# Substitutions in a minibinder against a DUF503 domain-containing protein

The target was a bacterial DUF503 domain-containing protein.

Target sequence: MTIGLLEVKIKIDNSHSLKEKRMILRSLKERLRNKFNIAISEVGEQDKWQISQLCLVSVNTDKRFLNSLLCKIMEFIQNFPQIEVIDYHTEFI

Starting binder sequence: MSEELLKAVEELERLKESEEFKRFNEEIAEKFIKALEEIVKNLESGKELAEKILKAIKSSRGIRSAALIELLIRVLGEVVREELARQ

In silico complex, binder last:
């Protein structure tokens, strides 16, 4: 069993309030959880309504499958409305 | 024993939705780690995977640790519920 981990820093375009940021992040997390079998956390930079950090994790026996999964997740996030990816990091444990 | 493990997992499933967990810090992490250790100690199946995730939790901090804790809670829920369904 291998643990696949993806850390992503995102900018939420045109967010002018914590309420608007929360709504967009909630939608992103719901869509990610519905489409992929992953666990997600959001921590840090929560006092800034345009920037957020996510950590996504999954497990599988096949590291190649995990790598493909993390790439698909990155593509999904990159194409999500109102969101720009600033930086990301992947790791296998 | 499996019913006791399910109650413990269900409590963690509830606590991970709390505002206290969302403001994740080292104190909150330690509370979850201690509870998770006790559950993993008593597992009959899935113990190897659970121990690996737990080790990763202990060697991690912040957002990474929080995500791994949530992953382990999900894995434990699946394992324990599956055991009860077989009984």
């Amino acid at each position: 069993m291998t643990i696949g981990l993806l850390e992503v820093k995102i900018k939420i375009d045109n967010s002018h309030s914590l309420k608007e940021k929360r709504m967009i992040l909630r939608s992103l997390k719901e869509r990610l959880r519905n489409k992929f079998n992953i666990a997600i956390s959001e921590v840090g930079e929560q006092d800034k309504w345009q920037i957020s950090q996510l950590c996504l994790v999954s497990v599988n026996t096949d590291k190649r499958f995990l790598n493909s999964l993390l790439c698909k997740i990155m593509e999904f996030i990159q194409n999500f409305p109102q969101i720009e990816v600033i930086d990301y990091h992947t790791e296998f444990i | 024993m499996s019913e006791e493990l399910l109650k413990a997992v269900e409590e963690l499933e509830r606590l991970k939705e709390s505002e206290e967990f969302k403001r994740f810090n080292e104190e909150i992490a330690e509370k979850f780690i201690k509870a998770l250790e006790e559950i993993v100690k008593n597992l009959e199946s899935g113990k190897e995977l659970a121990e690996k995730i737990l080790k990763a939790i202990k060697s991690s901090r912040g957002i990474r640790s929080a995500a791994l804790i949530e992953l382990l809670i999900r894995v434990l829920g699946e394992v324990v519920r599956e055991e009860l369904a077989r009984q």

All structures and binding outcomes described here were predicted from models, not measured.

## I63Y + R64K + E70Q

All three positions lay in binder helix 5. I63 nestled against target S41, V43, Q53, L54 and C55, and its backbone hydrogen-bonded to S41. R64 rested on target L5 and formed salt bridges with E7 and E91, while E70 paired with target R33 and touched A39.

Introducing these substitutions was predicted to lower binding. K64 kept the arginine's partners, but Y63 retained only V43, and Q70 traded its salt bridge for a hydrogen bond to the target's I40 backbone. Either loss could have outweighed the contacts gained by binder I53 and L71.

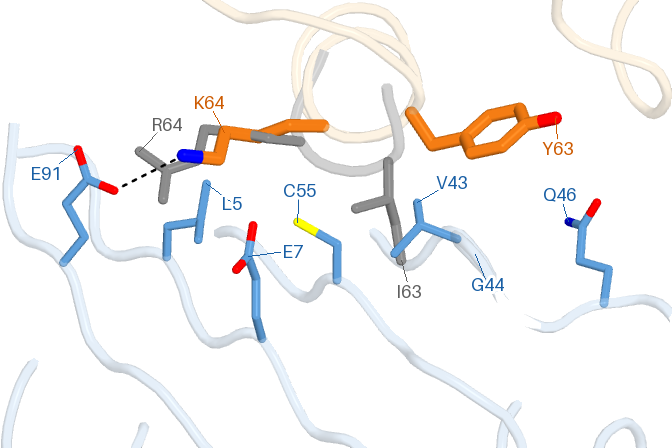
I63Y and R64K near target L5, E7, V43 and E91, with old side chains in gray, new ones in orange and target residues in blue. In every panel, a dashed line is a polar contact in that particular model; the text goes by what most predictions agree on, which may be fewer bonds.

## L71Q

Binder L71, in helix 5, lay against V57 on a target strand. Predicted binding suffered greatly with glutamine in its place, and the mutant could not be positioned reliably. A polar amide was probably a poor partner for this nonpolar surface.

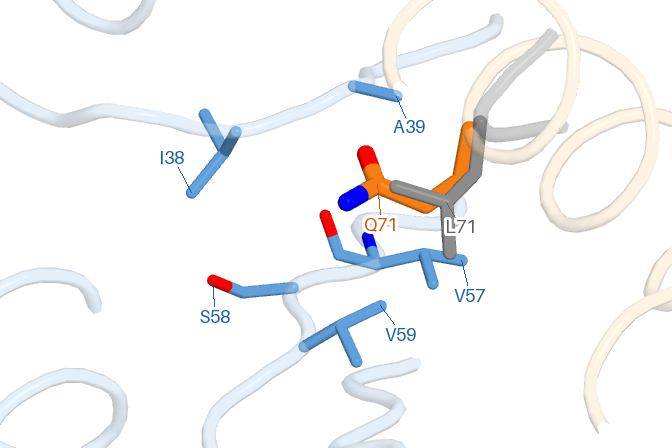
L71Q beside target A39, V57, S58 and V59.

## A67N

Binder A67, also in helix 5, sat against target C55 and V57 and hydrogen-bonded to S41 through its backbone. The mutant was computed to bind far more loosely than the parent sequence. The binder adopted a different pose, in which N67 made no lasting target contact. The original site likely had no room for a larger, polar side chain.

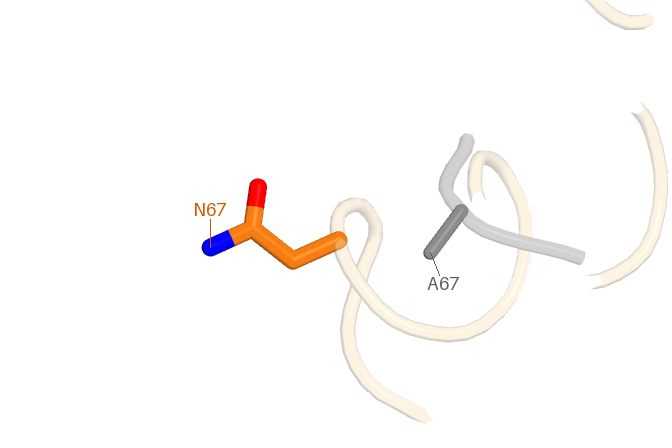
A67N, with the old binder laid onto the new pose and no target residue near enough to draw.

## L68W

The neighboring binder residue, L68, leaned on target V57. Tryptophan here was expected to weaken the complex severely. No dependable pose emerged, so the cause was uncertain, although the bulky indole may have been hard to accommodate.

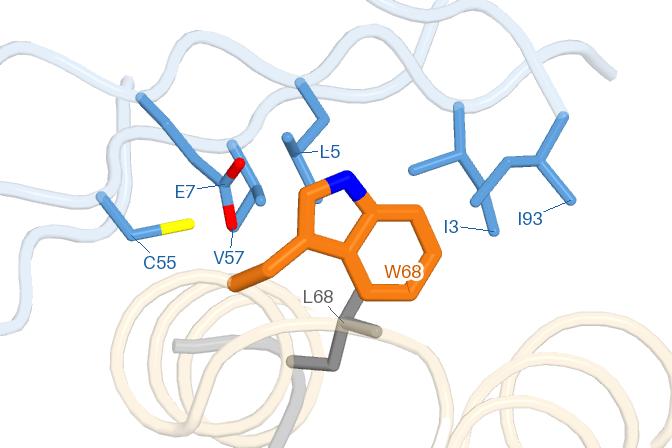
L68W laid onto the earlier design's pose, near target I3, L5, V57 and I93.

## E70Y

Binder E70 formed a salt bridge with R33 on a target helix and lay against A39. According to the prediction, the E70Y mutant bound far worse than the parent sequence. Its placement was unresolved, but tyrosine, like the earlier glutamine, lacked a negative charge to pair with R33, which plausibly contributed.

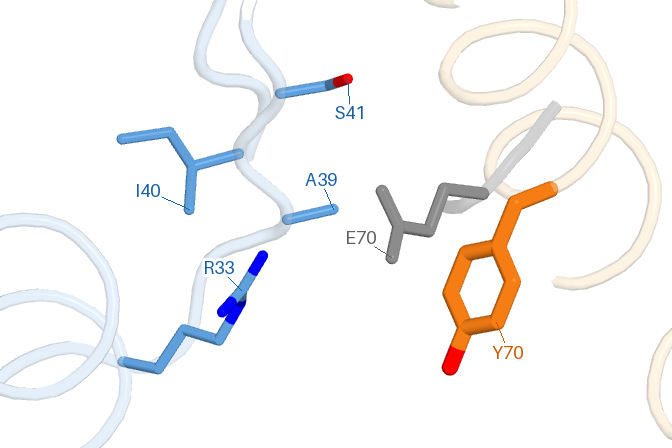
E70Y near target R33, A39, I40 and S41.

## K22R + L49P + A66L

Binder K22, in helix 2, grazed target Q46. L49, in helix 4, rested on target M1, and A66, in helix 5, brushed target S41 and V43.

Introducing this set lowered predicted binding. R22 had no steady partner, P49 still met M1, and L66 only skimmed S41, while binder I53 and L71 gained contacts. These changes did not explain the decline. Proline may have strained helix 4, but it was not tested alone.

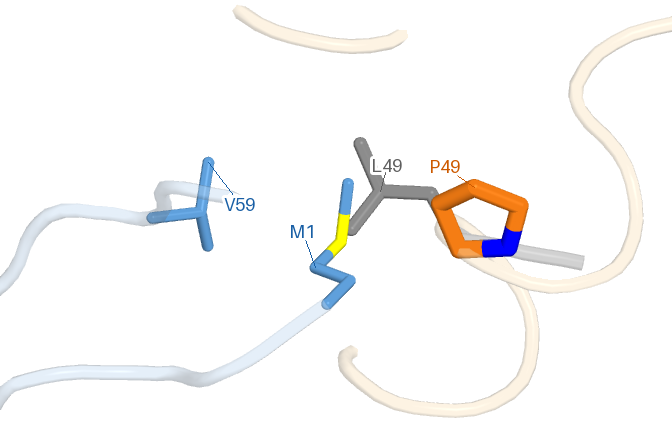
L49P beside target M1 and V59.

## L49W + K52V + I63W

In binder helix 4, L49 touched target M1 and K52 hydrogen-bonded to the M1 backbone. I63 occupied its site among target S41, V43, Q53, L54 and C55.

Modeled binding suffered badly, and no trustworthy arrangement of the complex was found. Valine could not supply a side-chain hydrogen bond, and either tryptophan might have caused crowding, but the effects could not be separated.

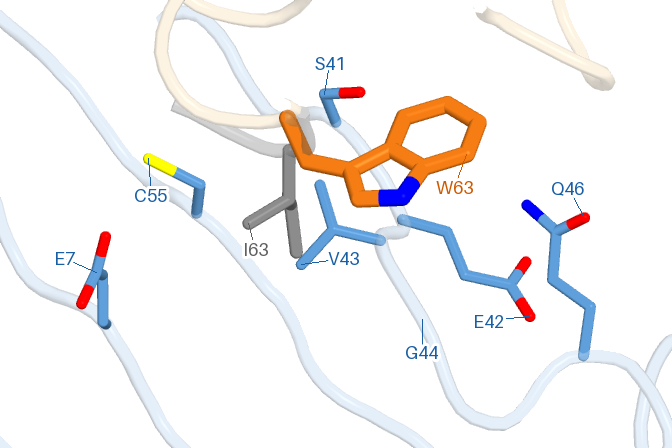
I63W near target S41, V43 and C55.

## L68F

This substitution placed phenylalanine where binder L68 contacted target V57. The mutant was predicted to be a much looser binder than the parent sequence. Yet F68 kept V57 and also reached target I93, so the contacts offered no explanation for the loss.

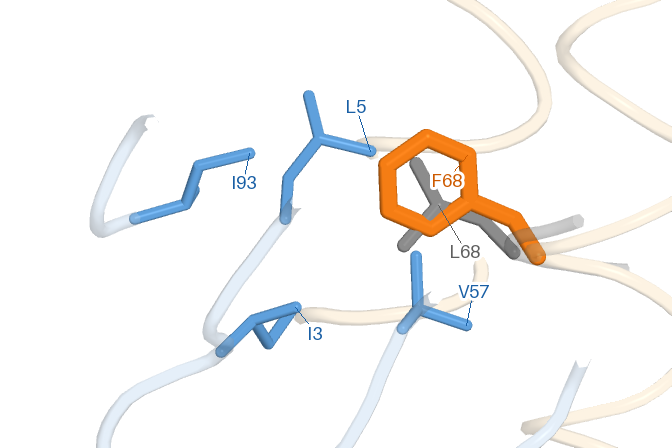
L68F among target I3, L5, V57 and I93.

## L49K + A66L + E70Y

Binder L49 lay against target M1, A66 lightly touched target S41 and V43, and E70 paired with target R33.

The combination was expected to weaken the complex greatly, and it gave no reliable pose. E70Y alone had caused a large decline, so it may have sufficed here. Little could be inferred about the other two substitutions.

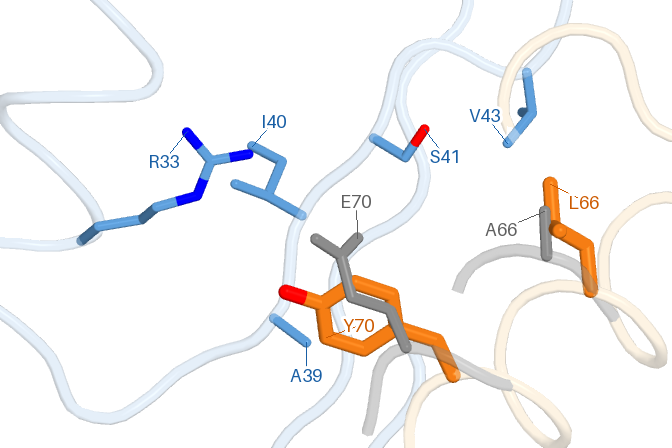
E70Y and A66L near target R33, A39, S41 and V43.

## A67G

Glycine removed the methyl group with which binder A67 met target C55 and V57. According to the prediction, this mutant bound far worse than the parent sequence, and its position on the target was uncertain. Glycine offers less packing surface and tends to destabilize helices. Together with A67N, the result suggested a site closely fitted to alanine.

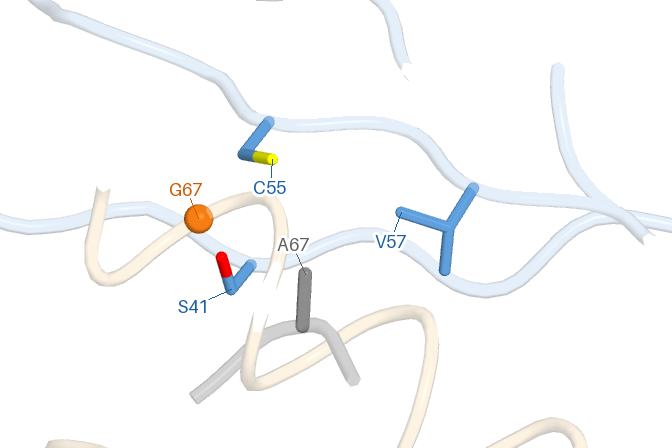
A67G laid onto the earlier design's pose, near target S41, C55 and V57.

## R74M

Binder R74, in helix 5, hydrogen-bonded to target N37 and the I38 backbone, but lay close to the positively charged target R33.

Introducing R74M was predicted to raise binding. M74 made only glancing contact with N37, I38 and A39, while binder I53 gained a contact with target I3. Relief of charge repulsion probably outweighed the lost hydrogen bonds. This mutant became the parent sequence.

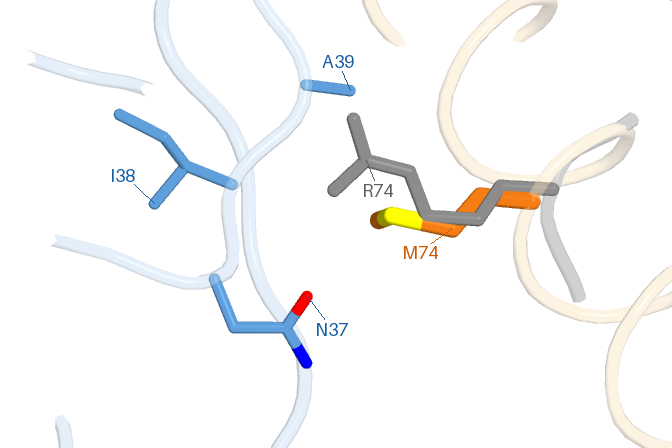
R74M beside target N37, I38 and A39.

## L68F with M74 present

In the new parent sequence, binder L68 only grazed target I3 and V57. Predicted binding was essentially unaffected by L68F, which was not retained.

F68 settled against target I3, L5, V57 and I93, and binder K52 and R64 gained contacts. However, binder I53 lost target I3, and A67 lost its hydrogen bond to target S41, so gains and losses may have canceled. The contrast with the earlier L68F mutant suggested that the ring's effect depended on the surrounding sequence.

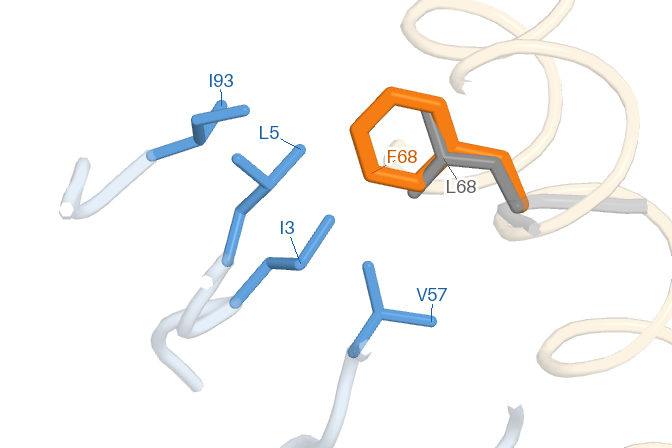
L68F near target I3, L5, V57 and I93.

## L6E + R64A + M74K

Binder L6, in helix 1, had no regular target contact. R64 lay on target L5 and formed salt bridges with E7 and E91, and M74 brushed target N37, I38 and A39.

The mutant was computed to bind much more loosely than the parent sequence. E6 also lacked a target partner, and A64 lost the salt bridges, only skimming L5, E7 and C55. K74 hydrogen-bonded to N37 but restored a positive charge at the position near R33. Both interface changes were plausible causes, though neither was isolated.

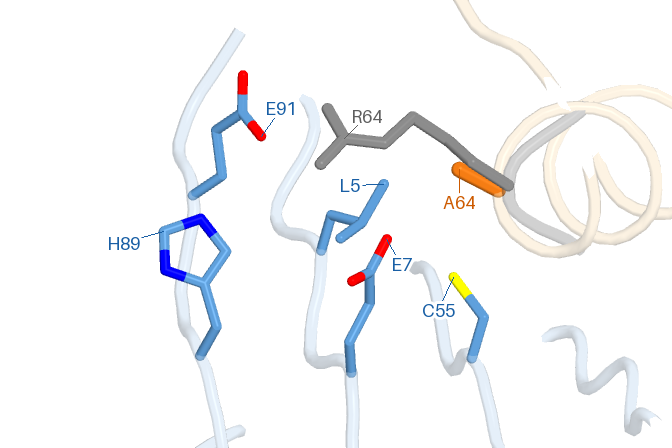
R64A near target L5, E7 and E91.

## E38K

Binder E38, in helix 3, made no sustained contact with the target. Reversing its charge was expected to leave the complex about as stable as before. K38 found no partner either, which probably explained the indifference, and the parent sequence was kept.

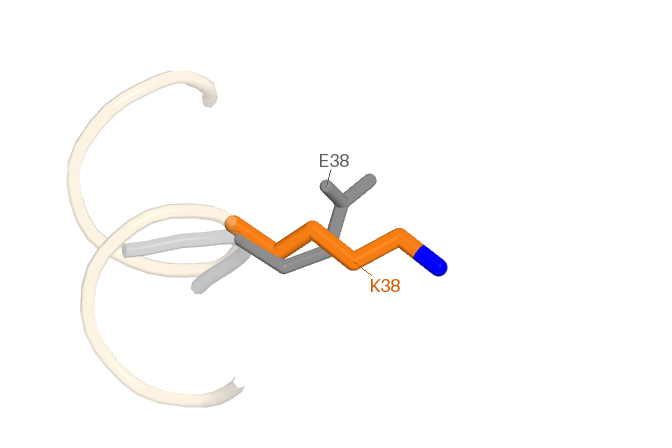
E38K, with no target residue close enough to draw.

## S18T

Binder S18 lay in a loop and had no steady target partner. According to the prediction, the S18T mutant bound much like the parent sequence. T18 likewise stayed out of the interface, where an added methyl group presumably mattered little. It was not carried forward.

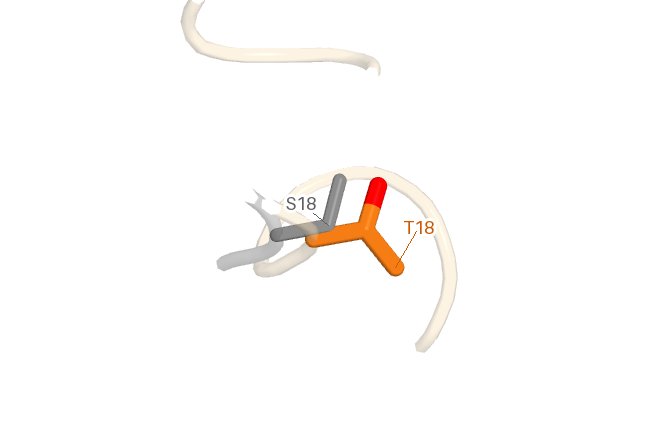
S18T, with no target residue within drawing range.

## I63D

In the parent sequence, binder I63 contacted target S41, E42, V43, Q53, L54 and C55, with a backbone hydrogen bond to S41.

Introducing aspartate lowered predicted binding sharply. D63 kept only V43, and new contacts from binder L71 and M74 did not compensate. A short, charged side chain probably could not replace isoleucine's nonpolar packing. Mutants containing Y63 or W63 had also fared poorly, hinting that shape mattered too, although both carried other substitutions.

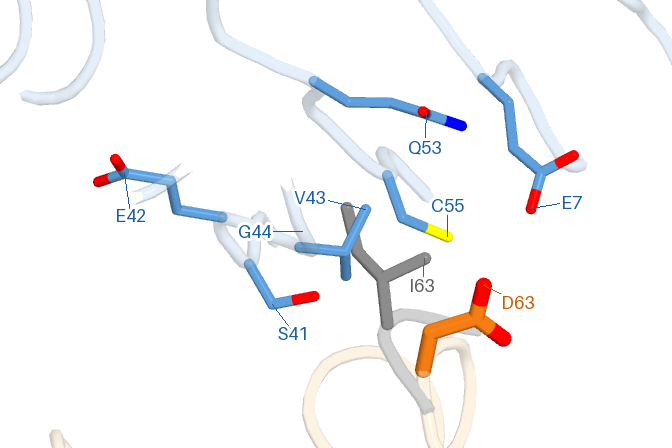
I63D near target S41, E42, V43, Q53 and C55.

## S18T + L49V + L68F

Binder S18 had no steady target contact, L49 rested on target M1 and V59, and L68 grazed target I3 and V57.

Predicted binding improved, and all three substitutions were carried forward. T18 remained outside the interface, V49 kept M1 and V59, and F68 lay against target I3, L5, V57 and I93. Binder K52 gained packing with target M1 and L71 with V59, while I53 lost I3.

S18T and L68F had each been roughly neutral in this parent sequence, and L49V was never tested alone. The smaller valine may have helped the ring and its neighbors settle, but the gain could be assigned only to the combination.

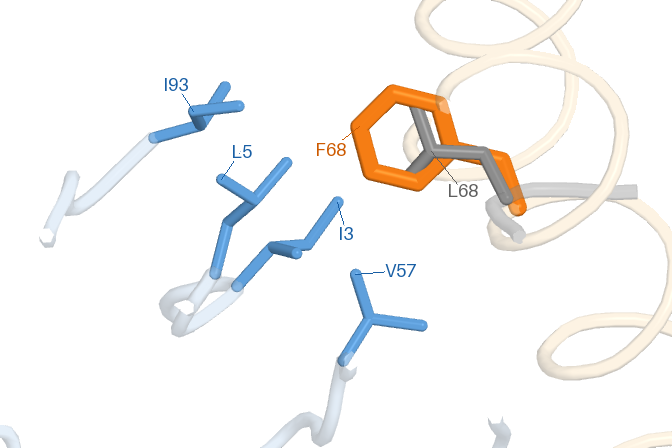
L68F against target I3, L5, V57 and I93.

## The final design

The best design overall carried S18T + L49V + L68F + R74M. It was predicted to bind far better than the starting sequence, with a confidently modeled interface.

Final binder sequence: MSEELLKAVEELERLKETEEFKRFNEEIAEKFIKALEEIVKNLESGKEVAEKILKAIKSSRGIRSAAFIELLIMVLGEVVREELARQ

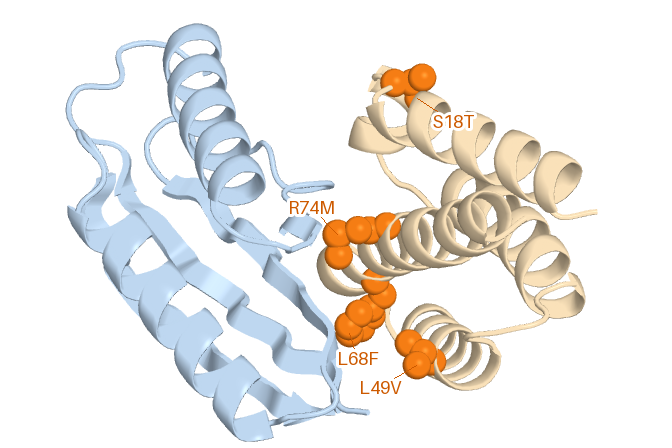
The final complex, with the target in pale blue, the binder in pale orange and side chains that differ from the start as orange spheres.

## What the predictions favor against this target

The predictions favored a binder that laid helix 5 across the target's strands with closely fitted nonpolar side chains. These were isoleucine at binder position 63 against target S41, Q53, L54 and C55, alanine at 67 against C55 and V57, and leucine at 71 against V57 and V59. Aspartate at 63, asparagine or glycine at 67, and glutamine at 71 were each strongly disfavored.

Around this core, the models favored complementary charges: a positive residue at binder position 64 for target E7 and E91, and glutamate at 70 for target R33. At 74, neutral methionine was preferred to arginine, probably because a positive charge near R33 was unwelcome.

At binder position 68, phenylalanine covered target I3, L5, V57 and I93, but was favored only in the design that also carried T18, V49 and M74. Tryptophan was disfavored in its one test. In helix 4, V49 and K52 held the region around target M1, whereas binder positions 18 and 38 mattered little when changed alone. The predictions thus favored preserving the snug core and its salt bridges, avoiding like charges, and judging any larger side chain together with its neighbors.